Substitutions in a nanobody designed against RidA

The target is the enamine deaminase RidA: MRAIVPPGMENFPAQSGYSPGMICNGFLFMAGQLGRDAQMNVIADPEAQFARAFENVGRILTEAGCAVRDIVDLTTFHVGLQSHIGLFKQVRDRFMQGHQPPWTAIGIVELSRPGLLVEIKATARLPVA

The starting binder is a nanobody: QVQLVESGGGLVQPGGSLRLSCAASGFTFDLYVMNWVRQPPGKGLEWVSDISDDGTKTTYADSVEGRFTIIRDNDKKMVYLQMTSLKTEDTAVYYCARGFNFPQLPYSVRELHYEGQGTQVTVSS

Backbone model:
Amino acid sequence: MRAIVPPGMENFPAQSGYSPGMICNGFLFMAGQLGRDAQMNVIADPEAQFARAFENVGRILTEAGCAVRDIVDLTTFHVGLQSHIGLFKQVRDRFMQGHQPPWTAIGIVELSRPGLLVEIKATARLPVA
Amino acid sequence: QVQLVESGGGLVQPGGSLRLSCAASGFTFDLYVMNWVRQPPGKGLEWVSDISDDGTKTTYADSVEGRFTIIRDNDKKMVYLQMTSLKTEDTAVYYCARGFNFPQLPYSVRELHYEGQGTQVTVSS
């Protein structure tokens, strides 16, 4: 097993007790990603928050040598799901560029900080060659 | 509502310089990547340059690298394209466009957000 820690997340294992990603048996397992900026501030604008959460998934993918097309499973957790799902799908589709992984979306009561609207949990395959 | 207004185009001679401006409003400007895209006569859209949301990273098409500079001013919500050493093949309508900061996304001019009418740049003797 190998931990994946992209630039900008170097302190997560020691300070927060989890790895951003982990490679095991040809798969990349990623911790849930949130719409926070580099200073860990919650981005208030919903469209920009959703985009930042996907950007953070992309950082872990890049560090692991994976591309968006390598995502094999997507689960998203939403505060206010019914209010935001349409906008979220637009941002998702821009990130995925035609890639269509299995997707589960679940409405929840709250996330780890006030103002968070989404947490994105993705799993990817490692490219074979 | 999102607005993007391009200006600063004109007629210049080869080797000349020009600075294009894009005024943005109706969205949280400093959270988006901004792009310049051009459309040469009778051709499709061609990506020119982008600049990250905080202005710290810039990229350029090979055809303009070393000649064009993209700049943003987040306080004034402006994007600029400083063009130097202009060539006849730089003749086009230039648009500014809004995008997301996705690390692995190859640029796709069809997926950017356009609102303005563009500004014409003509490089001719």
């Amino acid at each position: 097993m190998r931990a994946i820690v992209p630039p900008g997340m170097e302190n997560f294992p020691a300070q927060s007790g989890y790895s951003p990603g982990m490679i095991c048996n040809g798969f990349l397992f990623m911790a849930g990603q949130l719409g926070r900026d580099a200073q860990m501030n919650v981005i208030a604008d919903p469209e920009a928050q959703f985009a930042r959460a996907f950007e953070n998934v992309g950082r872990i993918l890049t560090e692991a040598g994976c591309a968006v097309r390598d995502i094999v499973d997507l689960t998203t957790f939403h505060v206010g799901l019914q209010s935001h799902i349409g906008l979220f799908k637009q941002v998702r589709d821009r990130f995925m560029q035609g890639h269509q992984p299995p997707w589960t979306a679940i409405g929840i009561v709250e996330l780890s900080r006030p103002g968070l609207l989404v947490e994105i949990k993705a799993t990817a395959r490692l490219p074979v060659a | 509502q999102v607005q993007l207004v391009e200006s600063g185009g004109g007629l210049v001679q080869p080797g000349g310089s020009l600075r294009l401006s894009c005024a943005a409003s109706g969205f949280t400007f400093d959270l988006y990547v901004m792009n310049w895209v051009r459309q040469p006569p009778g051709k499709g859209l061609e990506w020119v340059s982008d600049i990250s949301d905080d202005g710290t990273k810039t990229t350029y098409a090979d055809s303009v690298e070393g000649r064009f500079t993209i700049i943003r001013d987040n306080d004034k919500k402006m994007v600029y394209l400083q063009m130097t050493s202009l060539k006849t093949e730089d003749t086009a309508v230039y648009y500014c466009a809004r995008g997301f900061n996705f690390p692995q996304l190859p640029y796709s001019v069809r997926e950017l957000h356009y609102e303005g009418q563009g500004t014409q740049v003509t490089v001719s003797s």

The site is a helical surface edged by loops, where target residues A51, F54, V91 and F95 form a hydrophobic patch among the charged E47, E55 and R94. Residues are numbered sequentially along each chain, not by an antibody scheme. All structures and binding effects here, however plausible, are computed rather than measured.

1. Problem: Binder Y32 hydrogen-bonds to target E47. What does Y32F do? Solution: The prediction is essentially unchanged, and the starting design stays. F32 rests against target A48, which may offset the lost hydrogen bond.

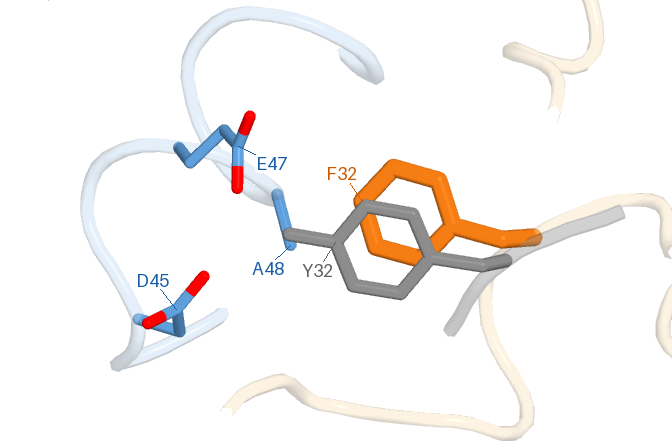
Y32F near target D45, E47 and A48, with the old side chain gray, the new one orange and target residues blue. In every panel, a dashed line is a polar contact in that particular model; the text counts only contacts that most of the models share.

2. Problem: Binder N101 hydrogen-bonds to target E55, and binder Q104 to target T62 and the C66 backbone. How do N101Y and Q104Y fare together? Solution: They are expected to hurt. The variant cannot be placed reliably, perhaps because bulky rings fit poorly where smaller amides make hydrogen bonds.

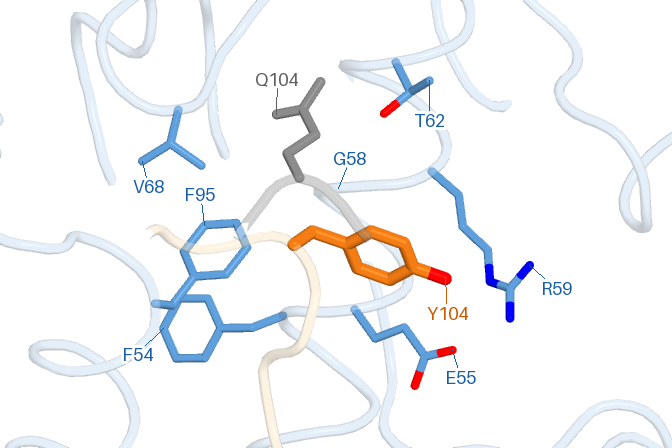
Q104Y, overlaid on the earlier pose, near target G58, T62 and V68.

3. Problem: Binder F100 lies against target E47, A51, V91 and R94, while its neighbor N101 bonds to target E55. What follows from F100I with N101D? Solution: The pair comes out behind in the prediction, with no dependable pose. Isoleucine may cover less surface, and aspartate may repel E55.

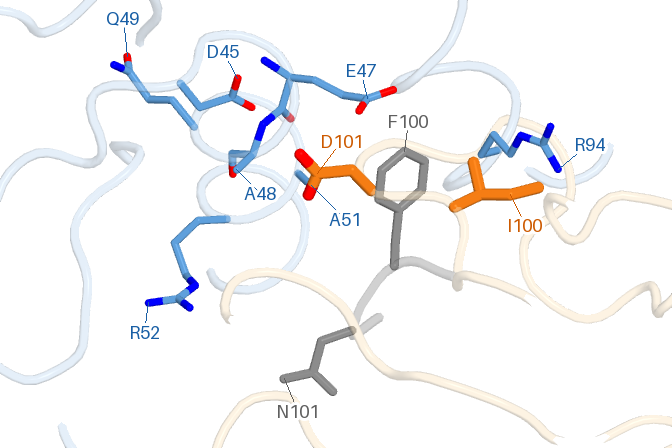
F100I and N101D, overlaid on the earlier pose, near target E47, A51 and R94.

4. Problem: Binder F102 contacts target A51, F54, E55, R94 and F95, and binder E111 hydrogen-bonds to target Q97. What about F102V with E111I? Solution: This variant is expected to hurt binding. Its placement is uncertain, but valine may be too small for the patch, and isoleucine's side chain cannot hydrogen-bond.

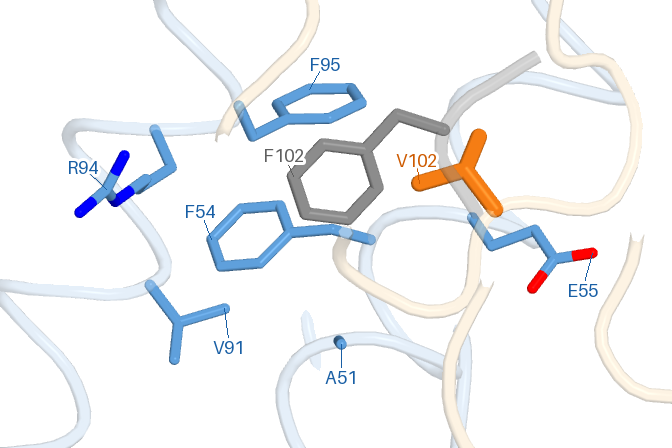
F102V, overlaid on the earlier pose, near target A51, F54 and F95.

5. Problem: Binder F102 covers the hydrophobic patch, and the adjacent P103 touches target E55 and G58. How do F102M and P103T compare? Solution: They come out behind in the prediction. No clear pose emerges, possibly because giving up both a flat ring and a rigid proline loosens the loop.

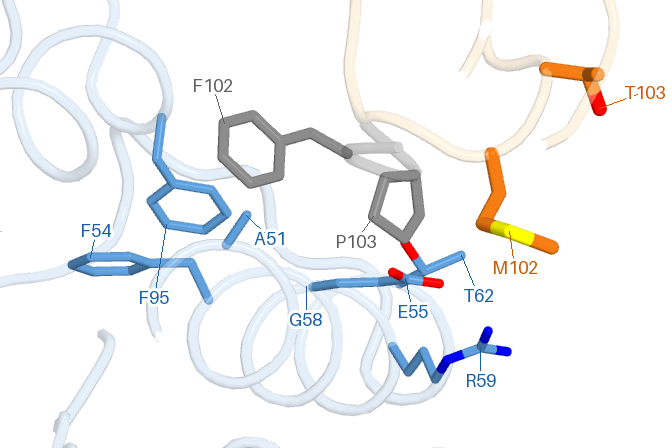
F102M and P103T, overlaid on the earlier pose, near target F54, E55 and G58.

6. Problem: Binder Q104 hydrogen-bonds to target T62 and C66, and binder E111 to target Q97. What happens with Q104L and E111Q? Solution: The combination is expected to hurt. Its contacts cannot be modelled with confidence, and either substitution could be responsible.

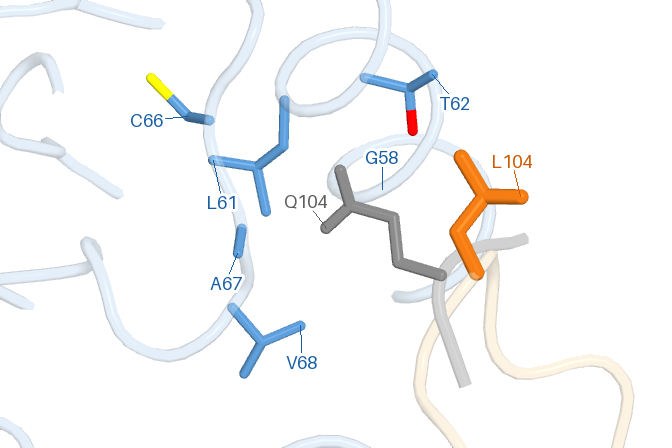
Q104L, overlaid on the earlier pose, near target T62, C66 and A67.

7. Problem: Besides its hydrogen bonds, binder Q104 leans on target T62 and A67. What does Q104L do alone? Solution: It also comes out behind in the prediction, without a reliable pose. Leucine is similar in size but nonpolar, so the amide's hydrogen bonds probably matter, which fits variants 2 and 6 too.

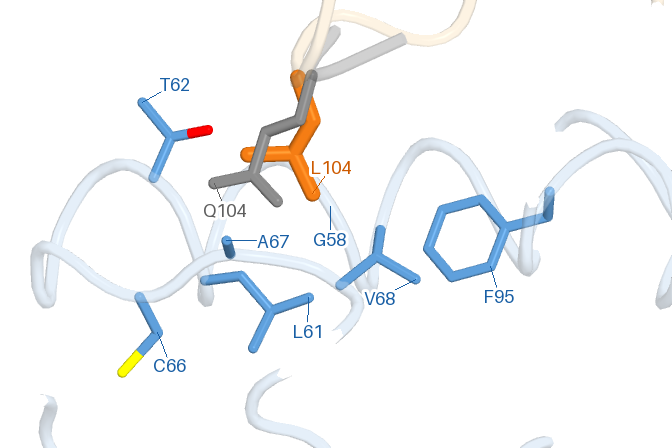
Q104L near target L61, T62, C66 and V68.

8. Problem: Binder L31 touches target A48, while binder S108 only grazes target Q97. What comes of L31D with S108K? Solution: The pair is expected to hurt. No trustworthy pose is available, though aspartate may be unwelcome near the acidic target D45, and lysine's part is unknown.

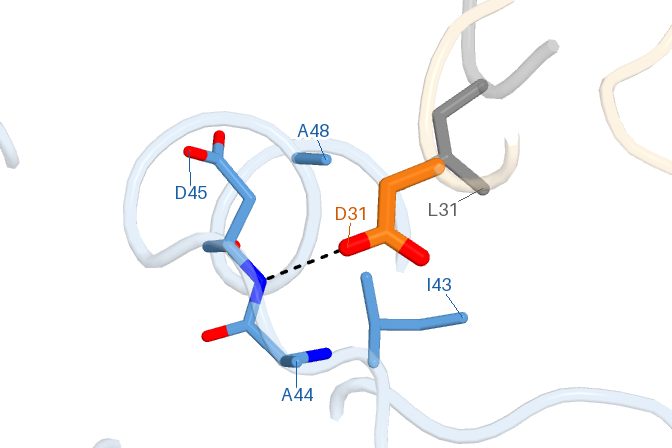
L31D near target I43, D45 and A48.

9. Problem: Binder L31 meets target A48, and binder Y32 bonds to target E47. What if L31Y accompanies Y32F? Solution: This variant comes out ahead in the prediction and becomes the best design so far. Y31 reaches target I43 as well as A48, F32 lies against target E47 and A48, and binder T28 gains contact with target D45. Since Y32F alone is neutral, the larger ring at position 31 probably supplies the gain, at least alongside F32.

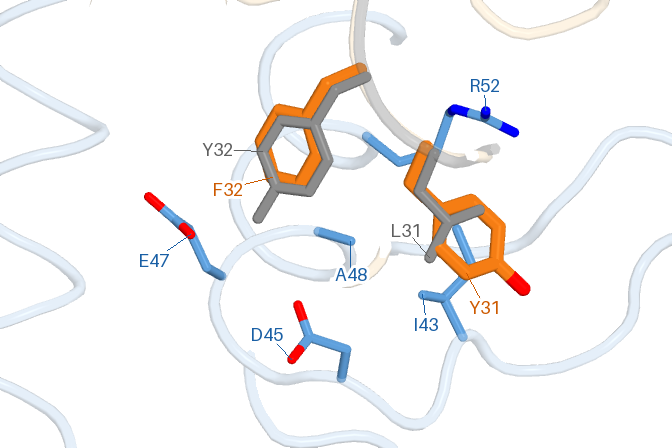
L31Y and Y32F near target I43, E47 and A48.

10. Problem: Binder H113 has no consistent contact with the target. Does H113D matter? Solution: It is expected to help and is carried forward. D113 forms a salt bridge with target R94, so the likely benefit is a complementary charge beside the hydrophobic patch.

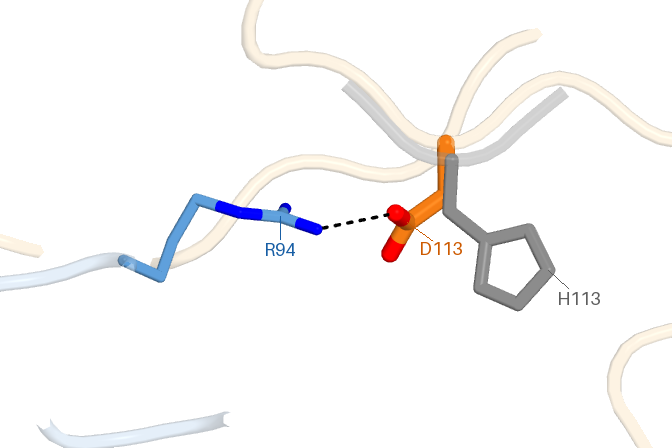
H113D near target R94.

11. Problem: Binder F27 makes no lasting target contact, whereas binder F100 sits on target A51, V91 and R94. How do F27E and F100D fare? Solution: They come out far behind in the prediction, with the pose unresolved. Burying a carboxylate against nonpolar residues is probably costly, although F27E may contribute.

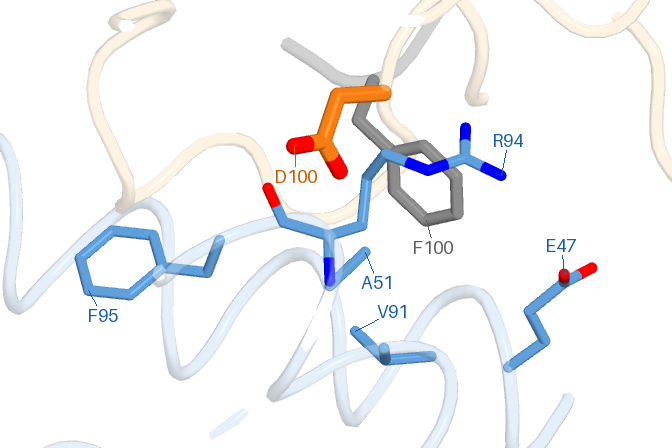
F100D, overlaid on the earlier pose, near target A51, V91 and R94.

12. Problem: Binder E111 now touches target Q97 and makes a backbone hydrogen bond with target R94. What does E111G do? Solution: The substitution is expected to hurt. G111 only brushes those residues, and the binder shifts. Its F100 gains target E55 and F95, but its N101 loses the E55 bond and its F102 leaves target A51 and F54. Glycine may make the loop too flexible.

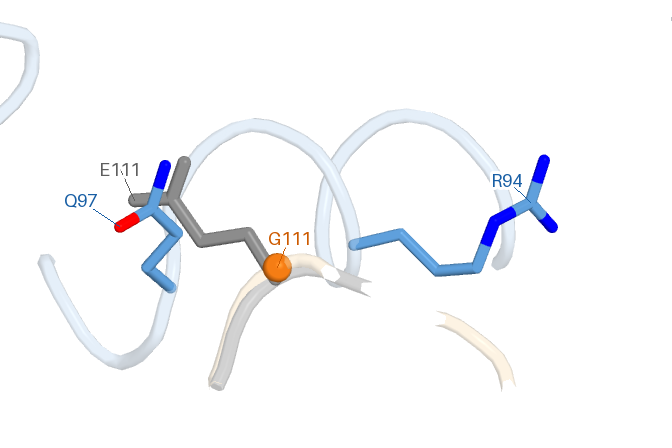
E111G near target R94 and Q97, with the old binder overlaid on the new pose.

13. Problem: Binder R98 forms a salt bridge with target E47, and binder L105 rests on target Q97. What about R98M with L105H? Solution: The prediction puts this variant far behind and gives no dependable placement. Neutral methionine cannot keep the salt bridge, a plausible cause that cannot be separated from the histidine's effect.

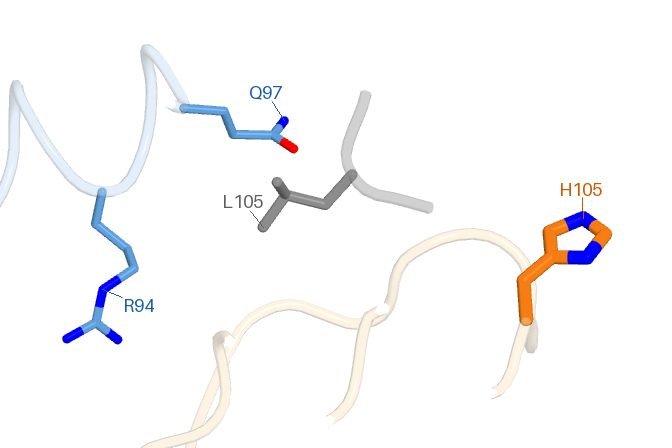
L105H, overlaid on the earlier pose, near target R94 and Q97.

14. Problem: Binder L105 contacts target Q97, and binder D113 pairs with target R94. What follows from L105P and D113F? Solution: They are expected to hurt greatly. P105 loses steady contact, and F113 lies against R94 without a charge to offer. The pose shifts, bringing binder F32 to target A51 and binder F100 to target E55 and F95, while binder T28, N101 and F102 lose contacts. Both the missing salt bridge and proline's constrained backbone may contribute.

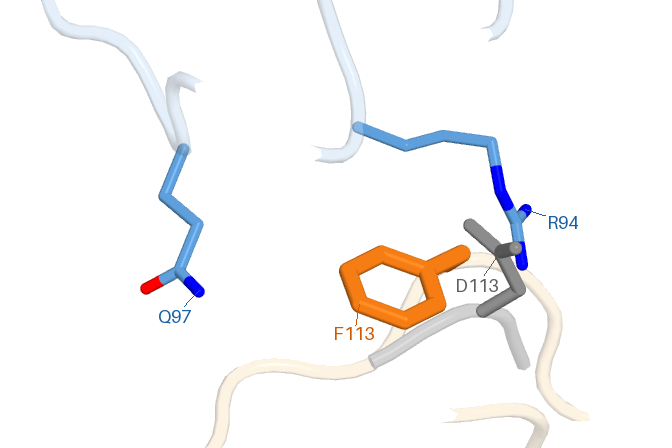
D113F near target R94 and Q97, with the old binder overlaid on the new pose.

15. Problem: Binder F32 lies against target E47 and A48. How does F32S compare? Solution: It comes out behind in the prediction. S32 holds no steady contact, and binder F100 and P103 change partners, with F100 trading target V91 for E47. Since tyrosine and phenylalanine perform alike here, the ring's bulk seems to matter more than a hydroxyl.

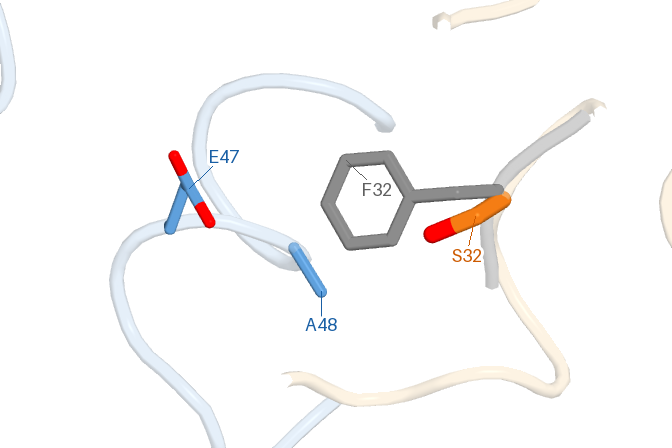
F32S near target E47 and A48.

16. Problem: Binder T28 touches target D45, while binder Y107 has no regular target partner. What do T28G and Y107H do? Solution: Together they are expected to help, and both join the best design so far. G28 only skims D45, and H107 has no steady target contact, so the contacts do not explain the gain.

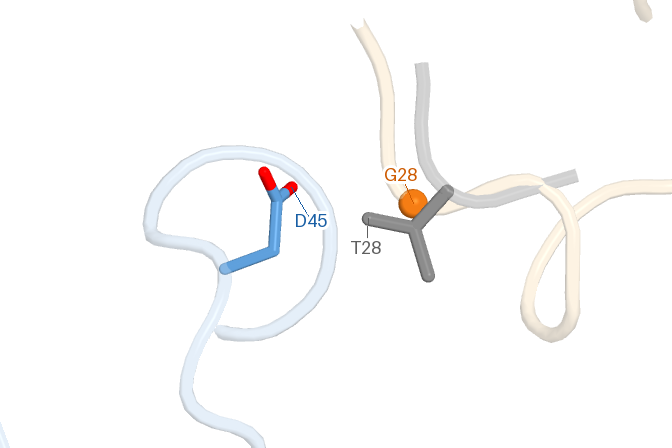
T28G near target D45.

17. Problem: Binder G28 grazes target D45, and binder D53 forms a salt bridge with target R52. What happens with G28H and D53K? Solution: The variant comes out far behind in the prediction and cannot be positioned reliably. Lysine would probably repel R52, and histidine may also crowd its loop.

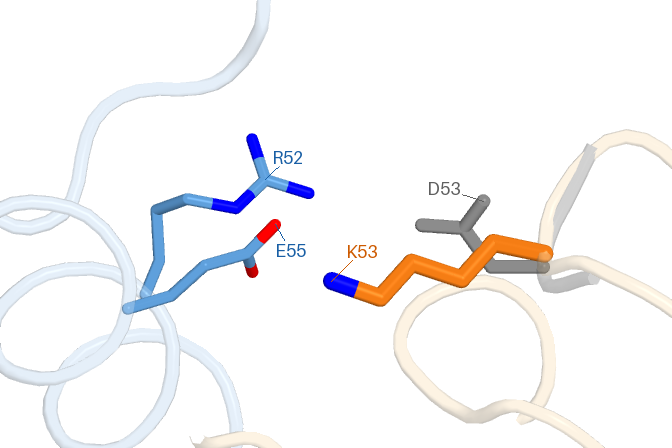
D53K, overlaid on the earlier pose, near target R52 and E55.

18. Problem: Binder G28 just reaches target D45, while binder F102 spans target A51, F54, E55, R94 and F95. How do G28K and F102R fare? Solution: They are expected to hurt badly. No convincing pose results, plausibly because arginine brings positive charge into a hydrophobic patch beside R94, though G28K may share the blame.

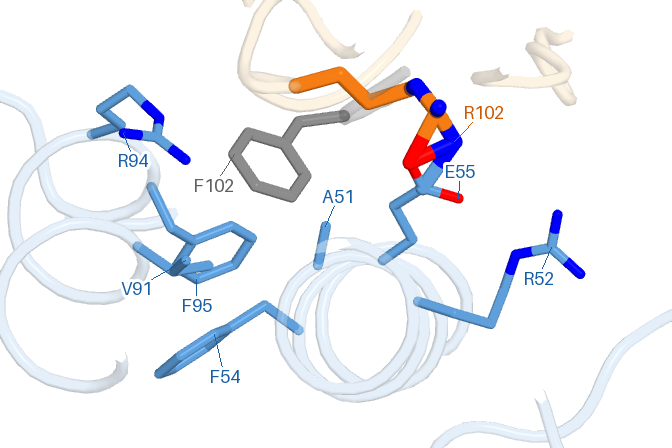
F102R near target F54, R94 and F95.

The best design overall is variant 16, which carries T28G, L31Y, Y32F, Y107H and H113D: QVQLVESGGGLVQPGGSLRLSCAASGFGFDYFVMNWVRQPPGKGLEWVSDISDDGTKTTYADSVEGRFTIIRDNDKKMVYLQMTSLKTEDTAVYYCARGFNFPQLPHSVRELDYEGQGTQVTVSS

It comes out far ahead of the start in the prediction, and its interface is modelled with moderate confidence.

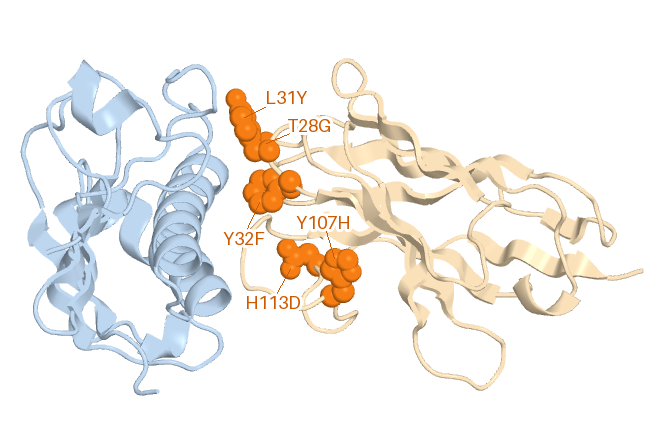
The final complex, with the target pale blue, the binder pale orange and side chains that differ from the start as orange spheres.

The predictions favor a binder that covers the hydrophobic patch with aromatic rings, here F100 and F102, with P103 beside them. Further rings at binder positions 31 and 32 suit target I43, E47 and A48. Around these, they favor complementary charges: binder D53 with target R52, binder R98 with target E47, and binder D113 with target R94. Amides supply hydrogen bonds, from binder N101 to target E55 and from binder Q104 to target T62 and the backbone of C66 and V68, while binder L105 rests on target Q97.

Single substitutions give the clearest predicted warnings, against serine at binder position 32, leucine at 104 and glycine at 111. Paired substitutions argue, less directly, against smaller or charged side chains at 100 and 102, and against removing or reversing the charges that form the salt bridges.